Student: Which surface does this nanobody cover on its target, the ribonuclease VapC from Halobacteriales?

The target sequence is MKVVDTTLLIDHARGEERVASYLAAHEDETLVVPTVVFQELAVGEVLARDETQAAIRNHLGAFDVRAFDVDHAYHAAVIEAKLRSAGDYDAALAADVLVGGVARSLSVPIITRNTAHFERFDDVAVEGY

The starting nanobody is QVQLVESGGGLVQAGGSLRLSCAASGRTISDYDMGWFRQAPGKERESVAAISDEKDRTHYADSVKGRFTISRDNSKNTVYLQMNSLKPEDTAVYYCAADEGFFMLSAEYYQYWGQGTQVTVSS

Folding the sequences together gives this model.
Amino acid sequence: MKVVDTTLLIDHARGEERVASYLAAHEDETLVVPTVVFQELAVGEVLARDETQAAIRNHLGAFDVRAFDVDHAYHAAVIEAKLRSAGDYDAALAADVLVGGVARSLSVPIITRNTAHFERFDDVAVEGY
Amino acid sequence: QVQLVESGGGLVQAGGSLRLSCAASGRTISDYDMGWFRQAPGKERESVAAISDEKDRTHYADSVKGRFTISRDNSKNTVYLQMNSLKPEDTAVYYCAADEGFFMLSAEYYQYWGQGTQVTVSS
Repeated sequence: MKVVDTTLLIDHARGEERVASYLAAHEDETLVVPTVVFQELAVGEVLARDETQAAIRNHLGAFDVRAFDVDHAYHAAVIEAKLRSAGDYDAALAADVLVGGVARSLSVPIITRNTAHFERFDDVAVEGY
Repeated sequence: QVQLVESGGGLVQAGGSLRLSCAASGRTISDYDMGWFRQAPGKERESVAAISDEKDRTHYADSVKGRFTISRDNSKNTVYLQMNSLKPEDTAVYYCAADEGFFMLSAEYYQYWGQGTQVTVSS
């Protein structure tokens, strides 16, 4: 099980070979899409194409869109609190902190193009592709 | 891949108008979602307007709604930004951008960029 971010899903939709090779090597892995990532993708599809939730979920195929719960929220709060204590928190990180909270709660890595974005998060494993 | 070149920037008095053009080459713009972005000195690059590759659906930042119009002409492989009722706060470098896949609003997710054109609005 691994958590994916918006950058992976965009690169997948573009047909990027690096993502296709990664997915082929990890066929038996559950790839979790946090609902904040779903929302980022869905905003544009609703604006541009009037897409339904069902249509957007179908585009995501085998990716597991997973509800955000209290355990995810607690771990996101731990990440944010440590960033604030270090003077490193910025409101622009809000979405990444939620993604980090899901991954931290599940004790699984985040798979992203933007590894540097998540490497500062306490107890969050990060992988590139 | 696609190359983008902006033109039509310049100095204009407040209340005036400009039309920006973004000429594309290498690929047809009908394959892309297209956007206009701007960056003022000391600020982050922000979305201004976007147009989808399908059905020409448009989106505008709240600060430009009713004043700016994005359009495209696939026969000329060109995207336009008509800017009316210009204000000093519209002063920025304006960038054309293109992307495919999901229709994204954030500059972070756009793949192809022009060099930018300066727009300066005097009071």

Tutor: It covers a mostly helical patch, with I10, L41, L47 and A48 among the nonpolar residues and R14, R49 and D50 among the charged ones. Numbering is sequential along each chain, with no antibody scheme. All structures and outcomes here are computed predictions, untested by experiment. Each trial is compared with the reference, the best design so far.

Student: We begin with the binder's Y110→W, in CDR3, where tyrosine has no steady target contact. What happens?

Tutor: Predicted affinity increases, and this becomes the reference. Tryptophan only grazes the target's R14, but binder G101 and S52 gain hydrogen bonds to the target's R49 and A48, while binder F103 loses one to E45. The benefit may be indirect, through how the loops settle.

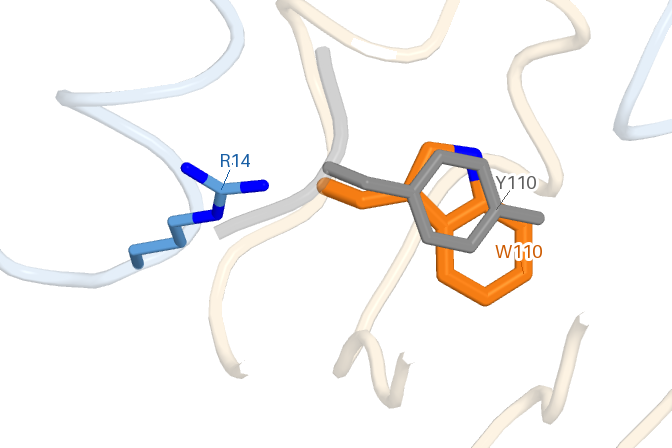
Y110→W beside the target's R14, with the old side chain gray, the new one orange and target residues blue. In every panel, a dashed line is a polar contact in that particular model; the description keeps to bonds found in a majority of the models.

Student: Next door, binder Q111 rests against the target's R14. What about Q111→K?

Tutor: Predicted binding is essentially unchanged, so glutamine stays. Lysine keeps that contact and adds a salt bridge to the target's E16, perhaps too exposed to water to count for much.

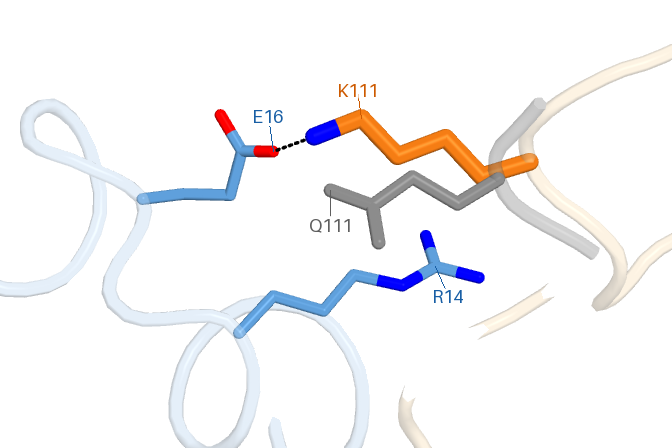
Q111→K with the target's R14 and E16.

Student: In CDR2, S52 touches the target's A48 and hydrogen-bonds to its backbone. How does S52→T fare?

Tutor: It is inferior by the score. Threonine still meets A48, but the hydrogen bond goes, as do those from binder G101 and E108. In this setting, the extra methyl may disturb the local geometry.

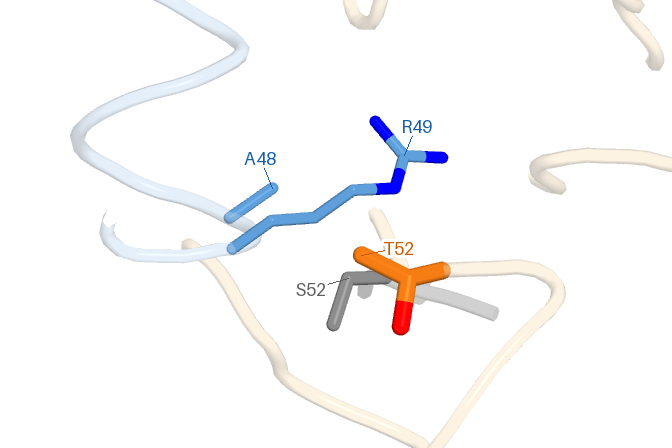
S52→T with the target's A48 and R49.

Student: CDR3's D99 forms a salt bridge with the target's R14. And D99→Y?

Tutor: Predicted affinity decreases sharply. No reliable pose emerges, so new contacts cannot be read. Removing the charge partner of R14 and inserting a bulky ring could both contribute.

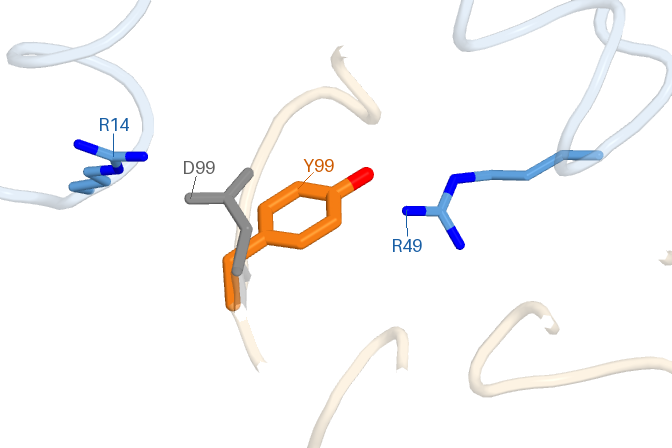
D99→Y with the target's R14 and R49.

Student: CDR2's R57 lies against the target's A48 and pairs with its D50. What does R57→N do?

Tutor: The score is about level, and arginine is kept. Asparagine hydrogen-bonds to the target's D50 and the backbone of L47 and A48, while binder K55 takes over the salt bridge. These gains plausibly offset the loss.

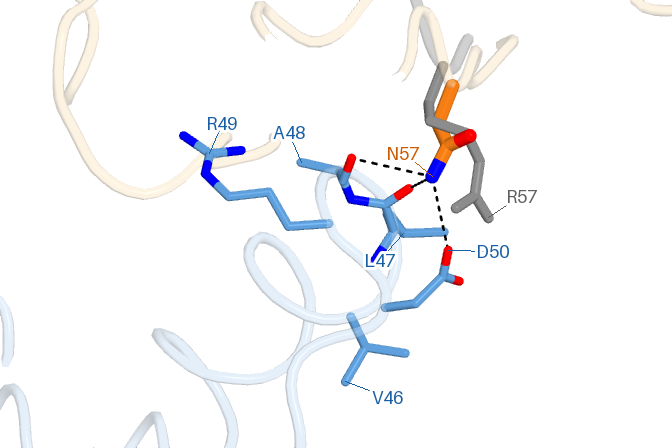
R57→N with the target's L47, A48, R49 and D50.

Student: M104, in CDR3, contacts the target's I10, E40 and L41. Suppose we make M104→V?

Tutor: The modelled interaction gets much weaker. Valine reaches only I10, and the neighbouring binder residues shift their contacts. A short, branched side chain probably cannot fill the space between the target's helices.

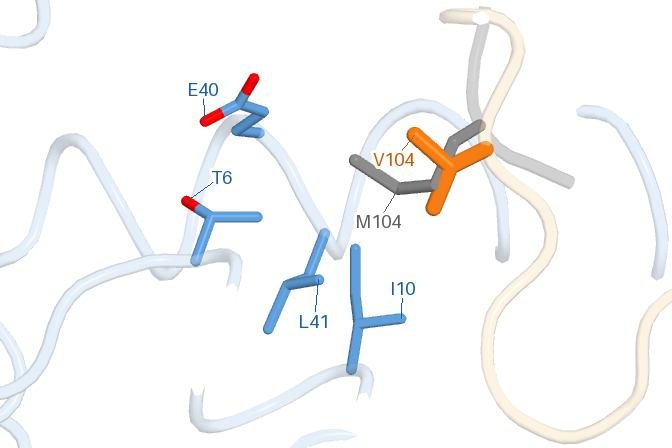
M104→V with the target's I10, E40 and L41.

Student: Now take H59→V/E100→R/L105→V. Binder H59 in CDR2 and L105 in CDR3 both touch the target's L47, while CDR3's E100 has no stable partner.

Tutor: Predicted binding is improved, and all three are carried forward. V59 covers the target's L47 and A48, R100 lies along R14 and hydrogen-bonds to its backbone, and V105 moves to V43. Better nonpolar fit may help, but this trial cannot apportion credit.

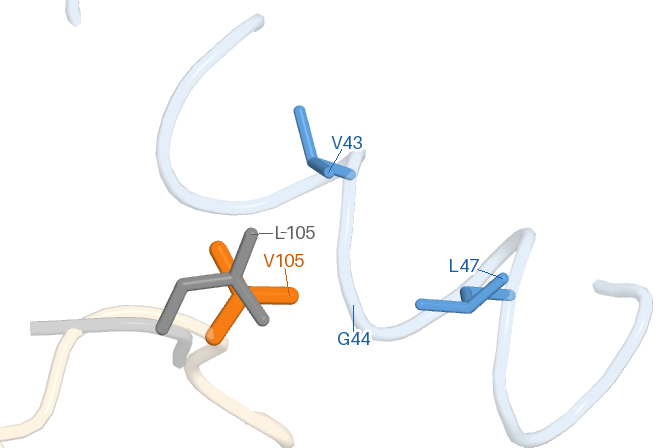
L105→V with the target's V43, G44 and L47.

Student: What of S52→F/F103→I/Y109→I? Binder S52 now just brushes the target's A48 and R49. F103 covers G44 and A48, with a backbone hydrogen bond to E45. Y109 contacts T6 and I10 and hydrogen-bonds to R14 and E40.

Tutor: This is far inferior by the score, and no pose can be trusted. Losing two aromatic rings while adding bulk at 52 may spoil the fit, though no single replacement can be blamed.

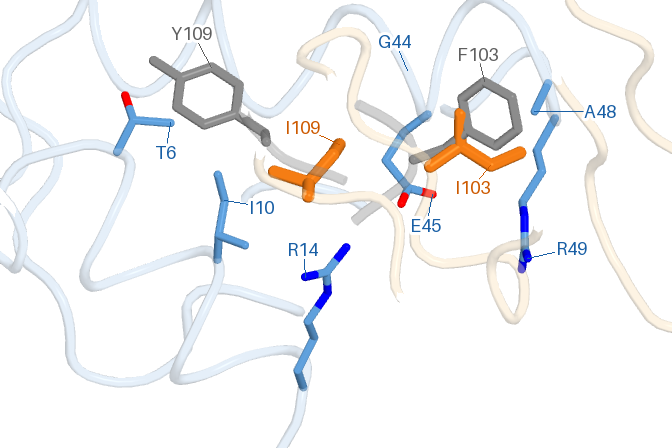
F103→I and Y109→I with the target's T6, I10, R14, G44, E45 and A48.

Student: And F103→L alone, replacing the ring that sits over the target's G44 and A48?

Tutor: Predicted affinity decreases greatly. Leucine retains G44 and the backbone bond to E45 but loses A48, and binder E54 loses a salt bridge to R49. Glycine and alanine leave a shallow stretch of helix, which a broad ring probably covers better.

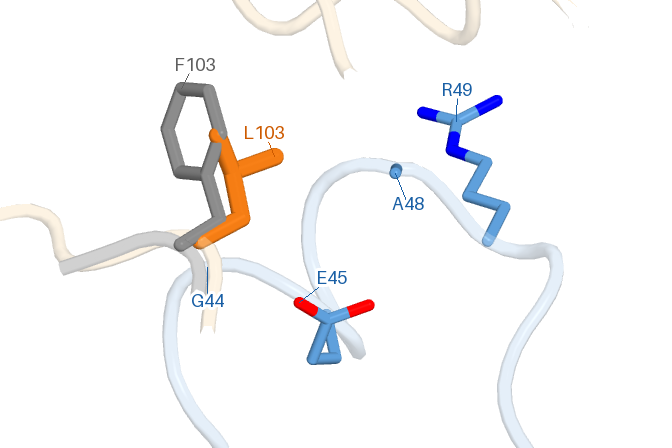
F103→L with the target's G44, E45 and A48.

Student: V59 touches the target's L47 and A48. What if V59→H restores the original residue?

Tutor: Predicted binding is strongly reduced. Histidine contacts L47 but not A48, and binder R100 and F103 lose hydrogen bonds. This isolates position 59: valine matters in this reference, probably because it is compact and nonpolar enough to fit against both residues.

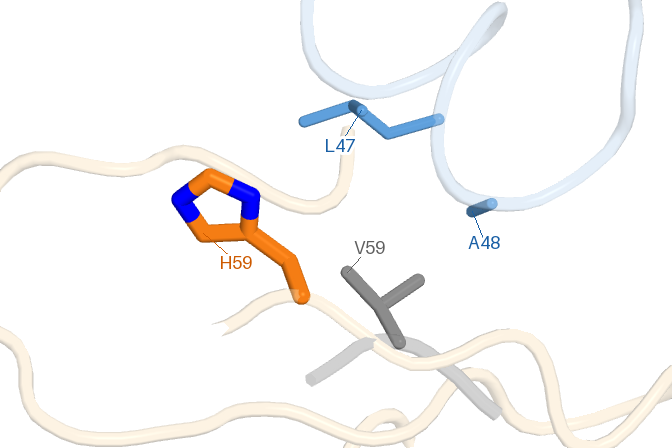
V59→H with the target's L47 and A48.

Student: M104 currently contacts the target's I10 and L41. How about M104→L?

Tutor: The modelled interaction gets weaker. Leucine, like valine, keeps I10 and misses L41. Greasiness alone seems insufficient, and methionine's long, unbranched chain probably supplies the reach.

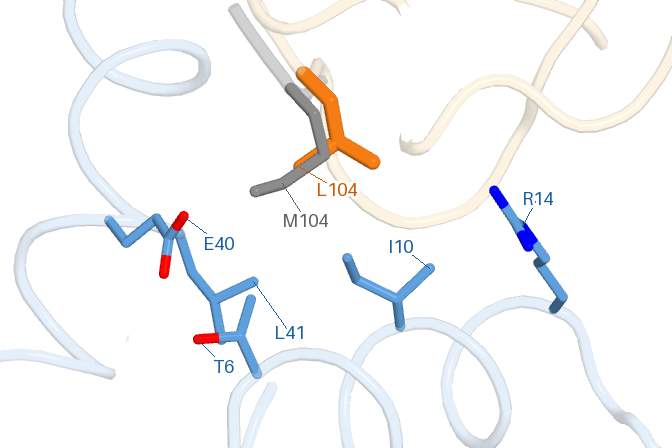
M104→L with the target's I10 and L41.

Student: R100 lies against the target's R14 and bonds to its backbone. What comes of R100→K?

Tutor: Predicted affinity holds about steady, so the reference stands. Lysine loses the hydrogen bond and makes only glancing contact with R14, suggesting that this bond contributes little.

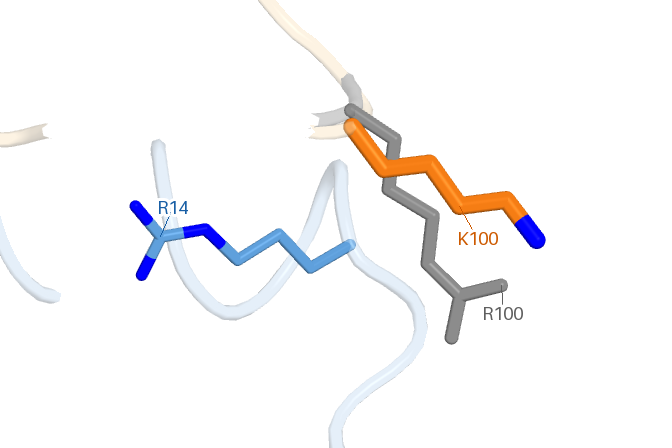
R100→K beside the target's R14.

Student: Then Y109→R, where tyrosine contacts the target's T6 and I10 and hydrogen-bonds to R14 and E40?

Tutor: Predicted binding is more or less unchanged, and tyrosine remains. Arginine keeps I10 and the backbone bond to R14 and forms a salt bridge with E40. Losing T6 and approaching the target's positive R113 may cancel that gain.

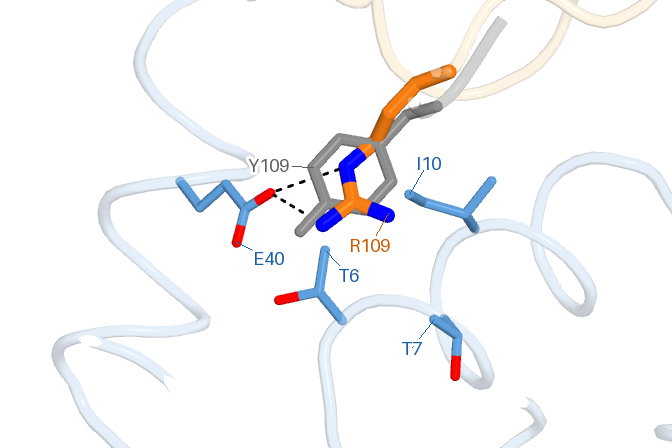
Y109→R with the target's T6, I10 and E40.

Student: How does S52→T fare on this reference, where serine only skims the target's A48 and R49?

Tutor: Here it is superior by the score and becomes the reference. Threonine sits against A48, although binder E54, R57 and R100 each give up an interaction. Earlier, serine had a hydrogen bond to lose. Now it has none, so the added methyl may be a net gain. A replacement's value can depend on its surroundings.

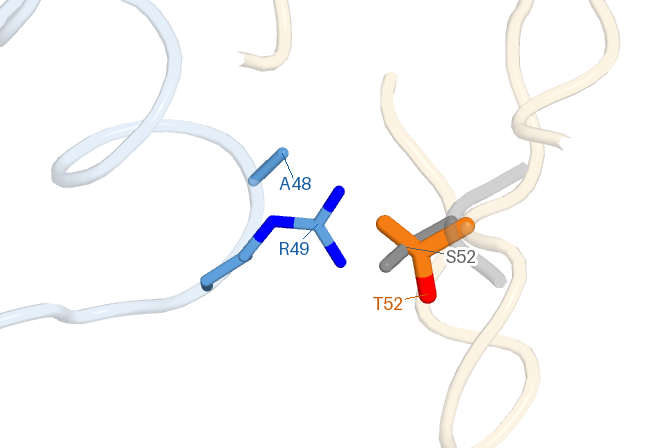
S52→T with the target's A48 and R49.

Student: Consider D33→N/T52→I/V59→P. CDR1's D33 forms a salt bridge with the target's R49, T52 touches A48, and V59 touches L47 and A48.

Tutor: The modelled interaction gets far weaker. N33 hardly reaches R49, I52 contacts A48 and R49, and P59 keeps only A48. The lost charge pair, the lost L47 contact or proline's backbone constraint could each be responsible.

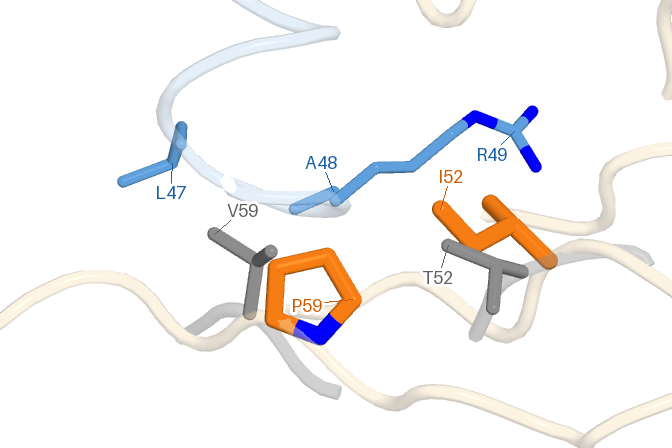
V59→P and T52→I with the target's L47, A48 and R49.

Student: And E54→F/V59→L/R100→M? CDR2's E54 is just within reach of the target's R49, V59 covers L47 and A48, and R100 rests on R14.

Tutor: Predicted affinity decreases. Each new side chain keeps its predecessor's partners, while binder R57 shifts from the target's R49 to A48. The contacts offer no clear explanation, and the three replacements cannot be separated.

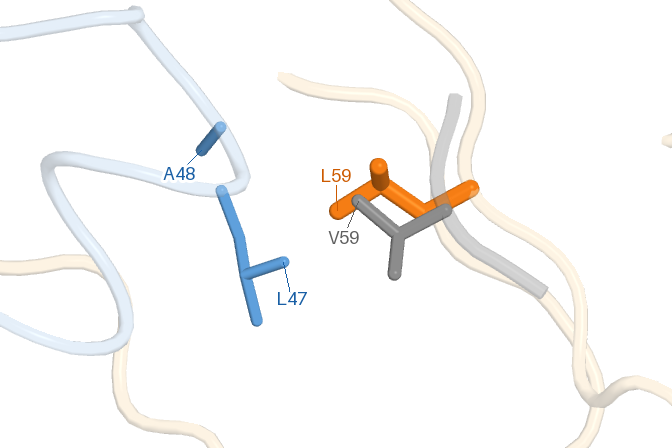
V59→L with the target's L47 and A48.

Student: Which design is best overall?

Tutor: The one carrying S52→T/H59→V/E100→R/L105→V/Y110→W. It is far superior to the start by the score, and its interface is predicted with confidence.

Its sequence is QVQLVESGGGLVQAGGSLRLSCAASGRTISDYDMGWFRQAPGKERESVAAITDEKDRTVYADSVKGRFTISRDNSKNTVYLQMNSLKPEDTAVYYCAADRGFFMVSAEYWQYWGQGTQVTVSS

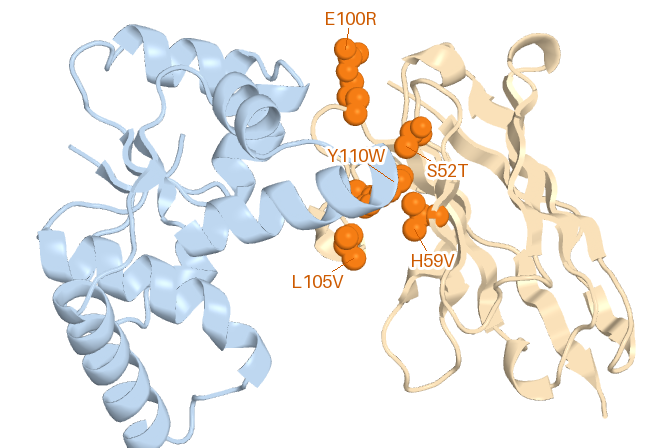
The final complex, with the target pale blue, the binder pale orange and side chains that differ from the start as orange spheres.

Student: So what does this target want from a binder?

Tutor: The predictions favor a nonpolar centre flanked by acids. In CDR3, they favor phenylalanine at 103 over the target's G44 and A48, and methionine at 104 reaching I10 and L41. Binder F102 lies against the target's A13, L41 and L60, though it is never varied. In CDR2, valine at 59 suits the target's L47 and A48, as does threonine at 52 against A48 in the later setting.

At the edges, binder D99 pairs with the target's R14, and binder D33 and D53 with R49. Of these, only D99 is replaced alone. Binder positions 57, 100, 109 and 111 tolerate the polar alternatives tried, and new salt bridges there bring no predicted gain. Tryptophan at 110 is favored despite little direct contact.

The predictions argue against tyrosine at 99, leucine at 103, branched side chains at 104 and histidine at 59.